Reshaping an antibody interface against Cgi121

The starting design was an antibody Fv, a pair of heavy and light variable domains, modelled against Cgi121, a subunit of the KEOPS complex from Methanonatronarchaeum. All structures here were computed, and every effect on binding was judged from those predictions rather than measured.

Target sequence: MNDDAVKKIENSNEVVFKAGVVDIEDINLFLEVLDRHSGDGVVQAVDAGIVAGEEHLRHATLKAINSWKTNPISQSLGMEILLYIVGERQINKALEKAGVAEGSQEIVLVGIGEVGWSSLIEEIGLELDSSLINYNEDKLNKICKTFGIPDRELEAVGKMKTPYLVLERVTLLDTKK

Starting design: VH: QVQLQESGPGLVKPSETLSLTCTVSGSSSILANWHWVRQPPGKGLEGLGVINFLDETYYNSALMSRVTISKDNSKSQVSLKMSSLTAADTAVYYCARVGNFGGLLVWGQGTTVTVSS VL: DIQMTQSPSSLSASLGDRVTISCSASQGIDGELNWYQQKPDGTVKLLIYYASRLQSGVPSRFSGSGSGTDYTLTISSLQPEDIATYYCQQSYEFLFTFGGGTKLEIK

Here is the predicted structure of the unmutated complex.
Amino acid sequence: MNDDAVKKIENSNEVVFKAGVVDIEDINLFLEVLDRHSGDGVVQAVDAGIVAGEEHLRHATLKAINSWKTNPISQSLGMEILLYIVGERQINKALEKAGVAEGSQEIVLVGIGEVGWSSLIEEIGLELDSSLINYNEDKLNKICKTFGIPDRELEAVGKMKTPYLVLERVTLLDTKK
Amino acid sequence: QVQLQESGPGLVKPSETLSLTCTVSGSSSILANWHWVRQPPGKGLEGLGVINFLDETYYNSALMSRVTISKDNSKSQVSLKMSSLTAADTAVYYCARVGNFGGLLVWGQGTTVTVSS
Amino acid sequence: DIQMTQSPSSLSASLGDRVTISCSASQGIDGELNWYQQKPDGTVKLLIYYASRLQSGVPSRFSGSGSGTDYTLTISSLQPEDIATYYCQQSYEFLFTFGGGTKLEIK
């Protein structure tokens, strides 16, 4: 039994989000840099365009941590976080929907544990902008496509309630295991 | 940078128990999954099993009655025990760690084990 | 356990050739397939993860594709340093299983 690892994860105040703009010249090198700065923790990057607010990220990350310690979908906690953020069981589909790409990217970094944030932010040149975590209507089309939200459901709830529909999709991932 | 080093006996007699240790050095994640993989001479890679950060183990079904994987986070070690050895267990034994984004990213150099009388 | 079938078992090709190695799984694995290179000295290196994602430091002439049960590794222009044995491996289950390997030689 690994009580120390479980206790570190259960201290959810160690979950950190950093959002901003970055120029990614080489995806694979970028991911290696994230891994190098993660220490004994985890850092995952997601496309900010599908992030529907801080509650979306926090809810998904806490669900991923719980899944990871009980009945994980994937082989790593970093991938588990991405799966829950997107509400997607299939790893390649989650990467296509929310993975980062080459070029100028708006991203959110999700970290757990003792991440070297200052050195990571400096090395990748992340221009911090926490407003990228927020839901806004500019994200509506991408979010609806990513999370499979049909027009009828959106009309019934209202466009400004889109984050609640995202939270529902995140929650339902547990039923697709 | 994470580095893995296997250690253990190079020569073991049939019917005895193999005991190997993988020592993890550099930055390591206690949230990672650890694998043992072997390669008999002239043959392919064969997964033996995995231990996750919750100490749950999953073993190759052909070998599961003989294989035990354990870890000791305080010593940064992952261990393999295999009982009832035969000549067919002669192989290079590797430990490997799953990367934070997938795949067996970090491999040890491997340790050669010969089972012979 | 998920069985991985890899073909061919050995392959000989000329420098600059396009090389394709096939791998099939005994069940659908949803793209959770990795490729490894083992050099003659025994060193094993991850090339591709999740079927198509290139690991850092791996030359762009390597690529992977596939879905469901069927996957391929392609080397677009064979180089001398590509002499190795190549393995596919599924990560759909916690117990990883490998293909039988493809030994690649240059004519």

Residues are numbered sequentially along each chain, not by an antibody convention. Heavy CDR-H1 and CDR-H2 lay against the target's N-terminal region, while heavy Phe101 in CDR-H3 rested on a helix bearing target Leu31, Leu34 and Asp35. Light CDR-L2 reached target Ile91 and Leu95 on another helix, and both chains gathered around target Gln75 in a loop. Each step made one substitution in the parent, the best design up to that point.

The first step was light R53N in CDR-L2, where the arginine had packed against target Leu95. Binding after R53N was predicted to be worse than that of the parent, which was kept. The asparagine only grazed target Asn92 and Leu95. Arginine's long aliphatic stem can cover a hydrophobic neighbour, and the short amide probably lacked that reach.

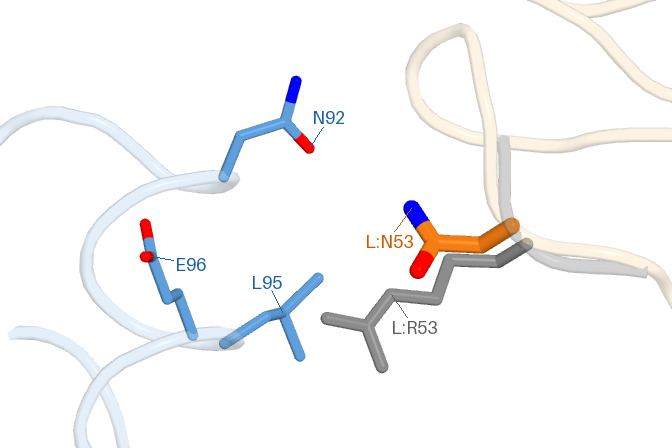
Light R53N is shown with target Asn92, Leu95 and Glu96, with the old side chain gray, the new one orange and target residues blue. Here and below, any dashes link polar atoms that lie close in one sampled model; some don't hold up in repeat predictions, and the text doesn't count them.

Heavy I30Q replaced a CDR-H1 isoleucine that sat against target Ala5. The predicted affinity was compromised, and the parent stood. Glutamine lay against target Asp40 instead. Contacts also shifted in CDR-H3, where heavy Asn100 lost target Asp35 and heavy Phe101 traded target Leu34 for Met79 and Leu95. Removing a nonpolar contact may have let the heavy chain settle less favorably.

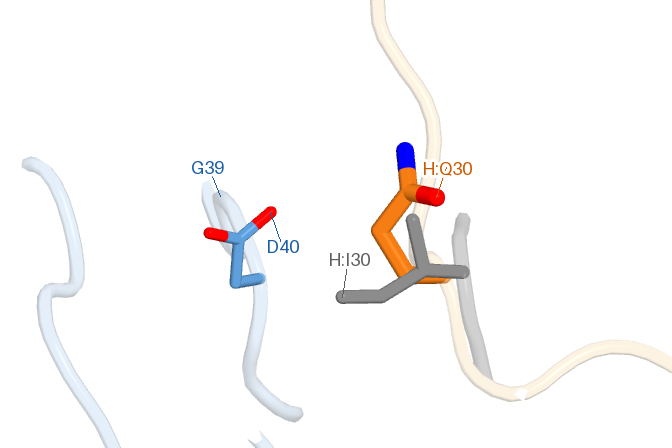
Heavy I30Q is shown with target Gly39 and Asp40, the old binder superimposed on the new pose.

Light F96Y added a hydroxyl to a CDR-L3 ring that packed on target Gln75. Benchmarked against the parent, the variant ranked far lower for predicted binding and was dropped. The model could not place it with confidence, so there were no contacts to interpret. One possibility is that the ring's tip had no polar partner to satisfy a hydroxyl.

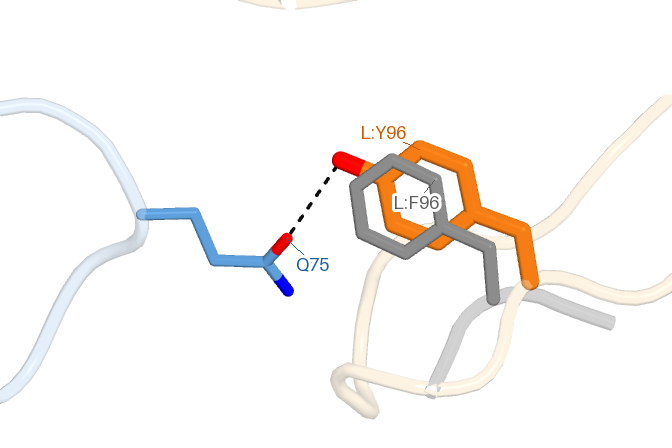
Light F96Y is shown with target Gln75.

Light G31A put a methyl group on a CDR-L1 glycine that just brushed target Asn92. Binding was computed to be much worse than the parent's, so glycine stayed. Alanine did pack on target Asn92, but heavy Phe53 lost its backbone hydrogen bond to target Asn2. These small changes hardly explain so large a fall; the loop may need glycine's backbone freedom or the space it leaves.

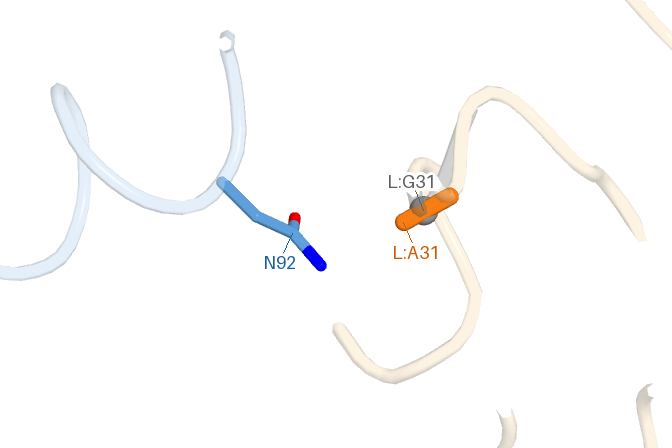
Light G31A is shown with target Asn92.

Heavy V98L lengthened a CDR-H3 side chain that scarcely reached target Gln75. Predicted affinity improved, and this variant became the parent. Leucine packed against target Gln75, and heavy Leu31 gained contact with target Trp68, although hydrogen bonds from heavy Phe53 to target Asn2 and light Ser56 to target Glu32 disappeared. The extra carbon plausibly filled space beside the target loop.

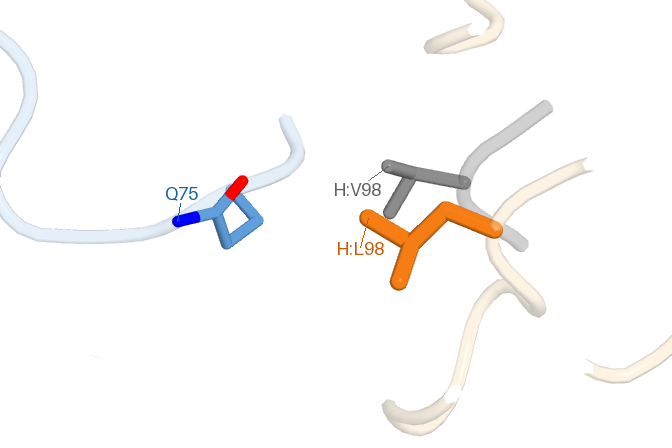
Heavy V98L is shown with target Gln75.

Light F94Y altered a CDR-L3 phenylalanine lying against target Pro72 and Gln75. Compared with the parent, it ranked far lower for modelled binding and was set aside. No reliable pose emerged. Aromatic rings stack well on proline, and the added hydroxyl may have crowded that fit or been costly to bury.

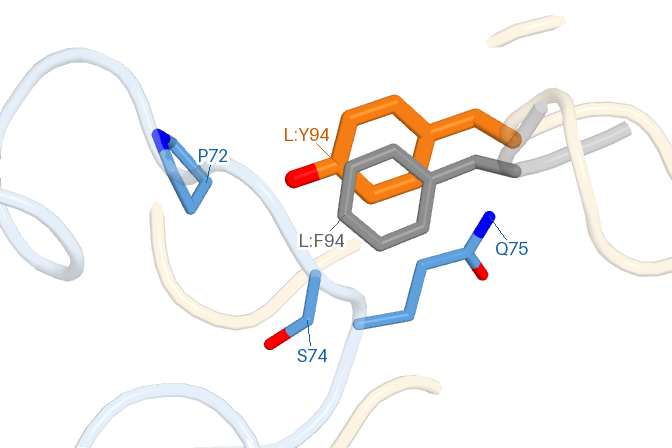
Light F94Y is shown with target Pro72, Ser74 and Gln75.

Heavy L54F enlarged a CDR-H2 residue that touched target Lys69. Binding was expected to be worse than that of the parent, and leucine remained. Phenylalanine packed on target Met1, Val6, Trp68 and Lys69 and formed a backbone hydrogen bond with Met1, while heavy Leu31 lost target Trp68. The ring may have displaced useful packing, and contacts with a potentially mobile chain end may be worth little.

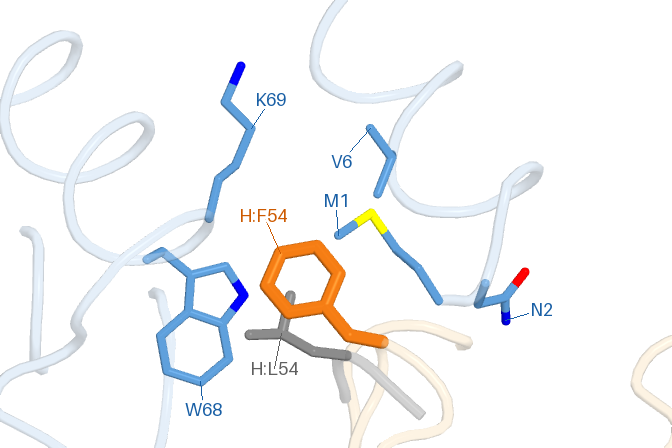
Heavy L54F is shown with target Met1, Asn2, Val6, Trp68 and Lys69.

Light F96W returned to the phenylalanine that packed on target Gln75. The computed affinity improved, and tryptophan was carried forward alongside heavy Leu98. It made no persistent target contact itself. Instead, heavy Asn100 moved from target Asp35 to Val42 and heavy Leu104 met target Glu32, while light Leu54 lost its backbone hydrogen bond to target Asn28. Position 96 typically lies where the two variable domains meet, so the broader ring may have repositioned CDR-H3 without incurring the cost of tyrosine's hydroxyl.

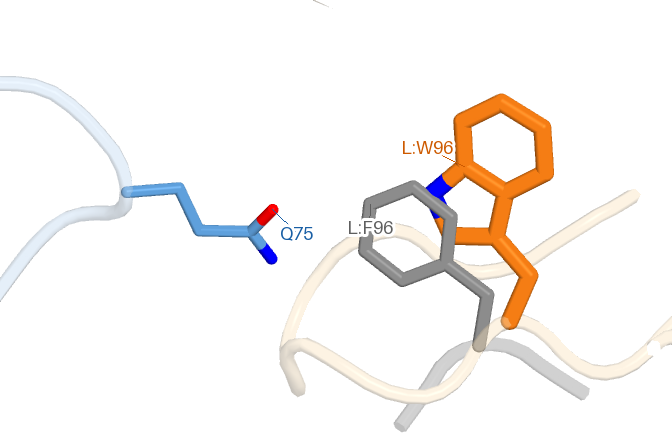
Light F96W is shown with target Gln75.

Light S52Y changed a CDR-L2 serine that had no lasting contact with the target. Benchmarked against the parent, the variant ranked higher for predicted binding and took its place. Tyrosine packed on target Asn92 and hydrogen-bonded to Glu96, and light Leu54 recovered its bond to target Asn28. Here both ring and hydroxyl found partners, which probably extended the interface along the helix.

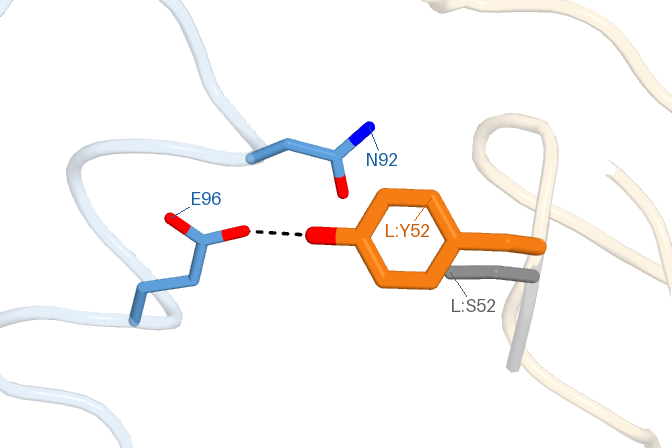
Light S52Y is shown with target Asn92 and Glu96.

Heavy S28A removed the hydroxyl from a CDR-H1 serine that skimmed target Gly39 and Asp40. Predicted binding was on par with that of the parent, which was retained. Alanine was similarly peripheral, near target Asp35 and Arg36. Light Arg53 gained a hydrogen bond to the target Asn92 backbone as light Leu54 lost its own to Asn28. The serine hydroxyl apparently contributed little.

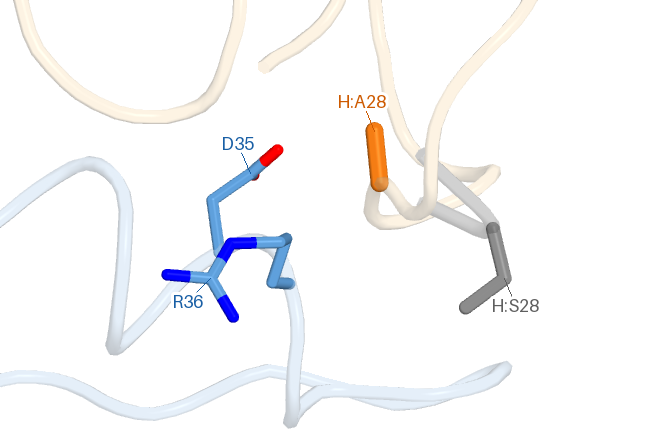
Heavy S28A is shown with target Asp35 and Arg36, the old binder overlaid on the new pose.

Heavy N100L replaced a CDR-H3 asparagine that packed on target Val42 and Ser76 and bonded to Ser76 through its backbone. Modelled affinity was compromised, so asparagine stayed. Leucine kept the backbone bond and packed on target Asp35 and Val42, but heavy Ile30 lost target Asp40 and light Tyr92 lost its backbone bond to target Gln75. A nonpolar group beside a carboxylate may have suited this site poorly.

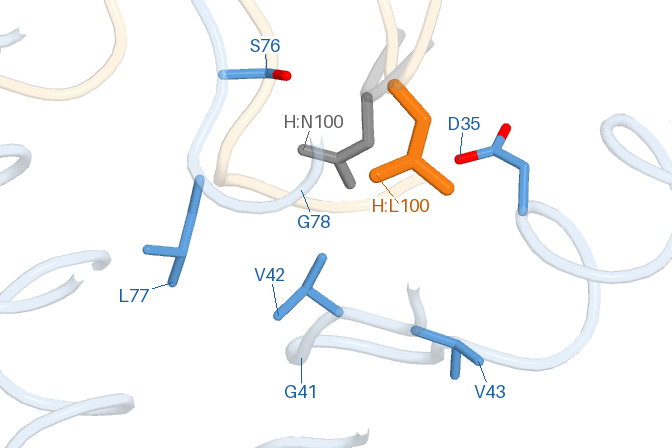
Heavy N100L is shown with target Asp35, Gly41, Val42, Val43, Ser76, Leu77 and Gly78.

Heavy L98V restored the original valine, at a point when the leucine only lightly touched target Gln75. Against the parent, the reversion ranked far lower for predicted binding and was discarded. Valine also made only glancing contact. Heavy Asn100 lost target Val42 and heavy Leu104 lost target Leu31 and Glu32, and renewed hydrogen bonds to target Asp35 and Glu32 did not compensate. Leucine's value therefore seemed to lie largely in shaping CDR-H3.

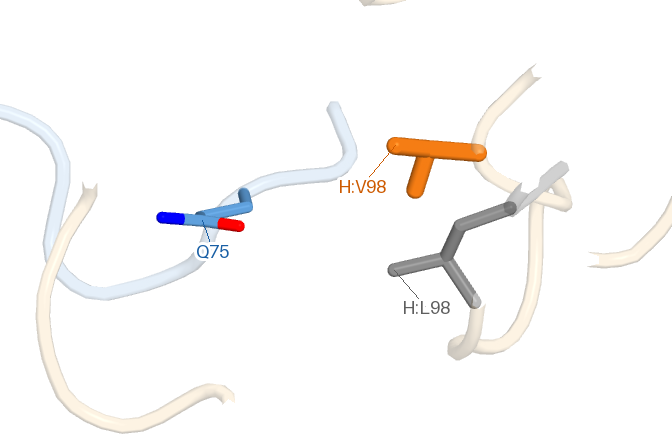
Heavy L98V is shown with target Gln75.

Light E93Y exchanged a CDR-L3 glutamate, by then barely in contact with target Gln75, for an aromatic residue. Binding was predicted to be far worse than the parent's, and glutamate was kept. The variant had no dependable pose, leaving the cause unclear. The added bulk or lost charge may have disturbed the loop.

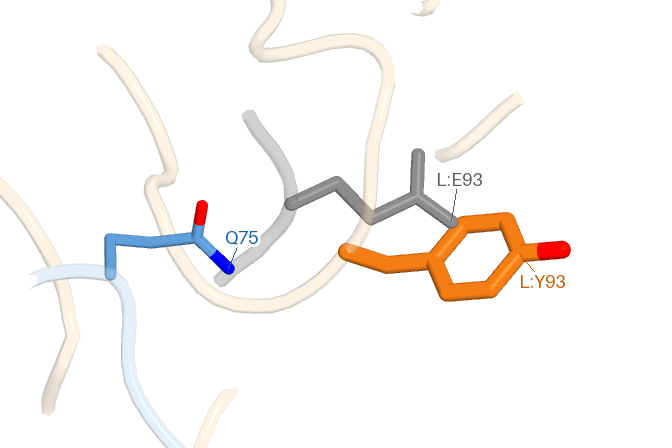
Light E93Y is shown with target Gln75.

Heavy F101T shrank the CDR-H3 residue resting on target Leu31, Leu34 and Gln44. Predicted affinity was essentially unaltered, and the parent stood. Threonine packed on target Leu34 and Asp35, hydrogen-bonded to the Val43 backbone and used its own backbone to bond to Gln44. These and other new contacts probably offset losses that included the ring's packing and the heavy Asn100 bond to target Ser76.

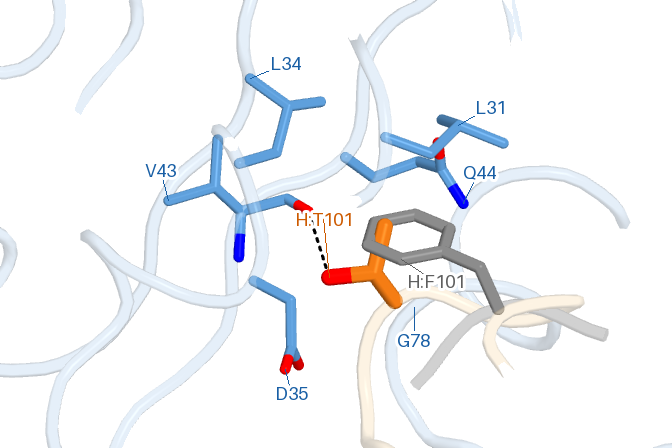
Heavy F101T is shown with target Leu31, Leu34, Asp35, Val43, Gln44 and Gly78.

The best design overall combined heavy V98L with light F96W+S52Y. It ranked far above the start for predicted binding, and its interface was modelled with confidence.

Final design: VH: QVQLQESGPGLVKPSETLSLTCTVSGSSSILANWHWVRQPPGKGLEGLGVINFLDETYYNSALMSRVTISKDNSKSQVSLKMSSLTAADTAVYYCARLGNFGGLLVWGQGTTVTVSS VL: DIQMTQSPSSLSASLGDRVTISCSASQGIDGELNWYQQKPDGTVKLLIYYAYRLQSGVPSRFSGSGSGTDYTLTISSLQPEDIATYYCQQSYEFLWTFGGGTKLEIK

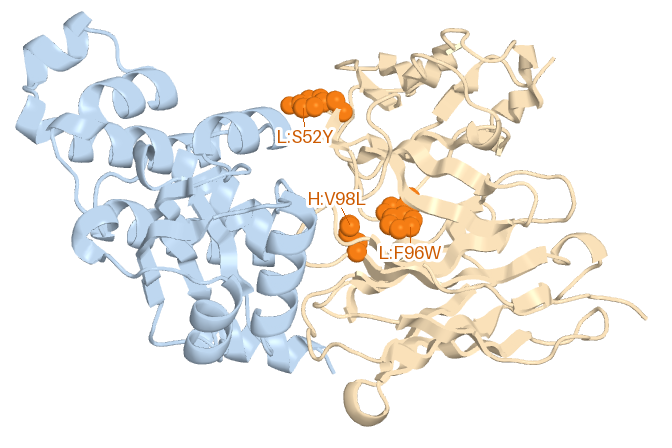
The final complex is shown with the target pale blue, the binder pale orange and side chains that differ from the start as orange spheres.

Taken together, the predictions favor a binder that holds the target's Gln75 loop and the helices bearing Leu31 and Asn92. At the loop, they favor light Phe94 against target Pro72, with hydrogen bonds from heavy Asn33 and light Tyr92 to target Gln75. Heavy Leu98 and light Trp96 appear to support the interface indirectly, helping heavy Asn100 and Leu104 meet the target. Along the Asn92 helix, they favor long or aromatic side chains: light Tyr50, Tyr52 and Arg53. In the final model, salt bridges also joined heavy Arg97 to target Asp35 and light Asp30 to target Arg89.

The predictions prefer nonpolar isoleucine at heavy 30, polar asparagine at heavy 100 and glycine at light 31, while tolerating alanine at heavy 28 and threonine at heavy 101. They disfavor tyrosine at light 93, 94 or 96, a shorter side chain at light 53 or heavy 98, and phenylalanine at heavy 54, where extra contacts did not bring better predicted binding.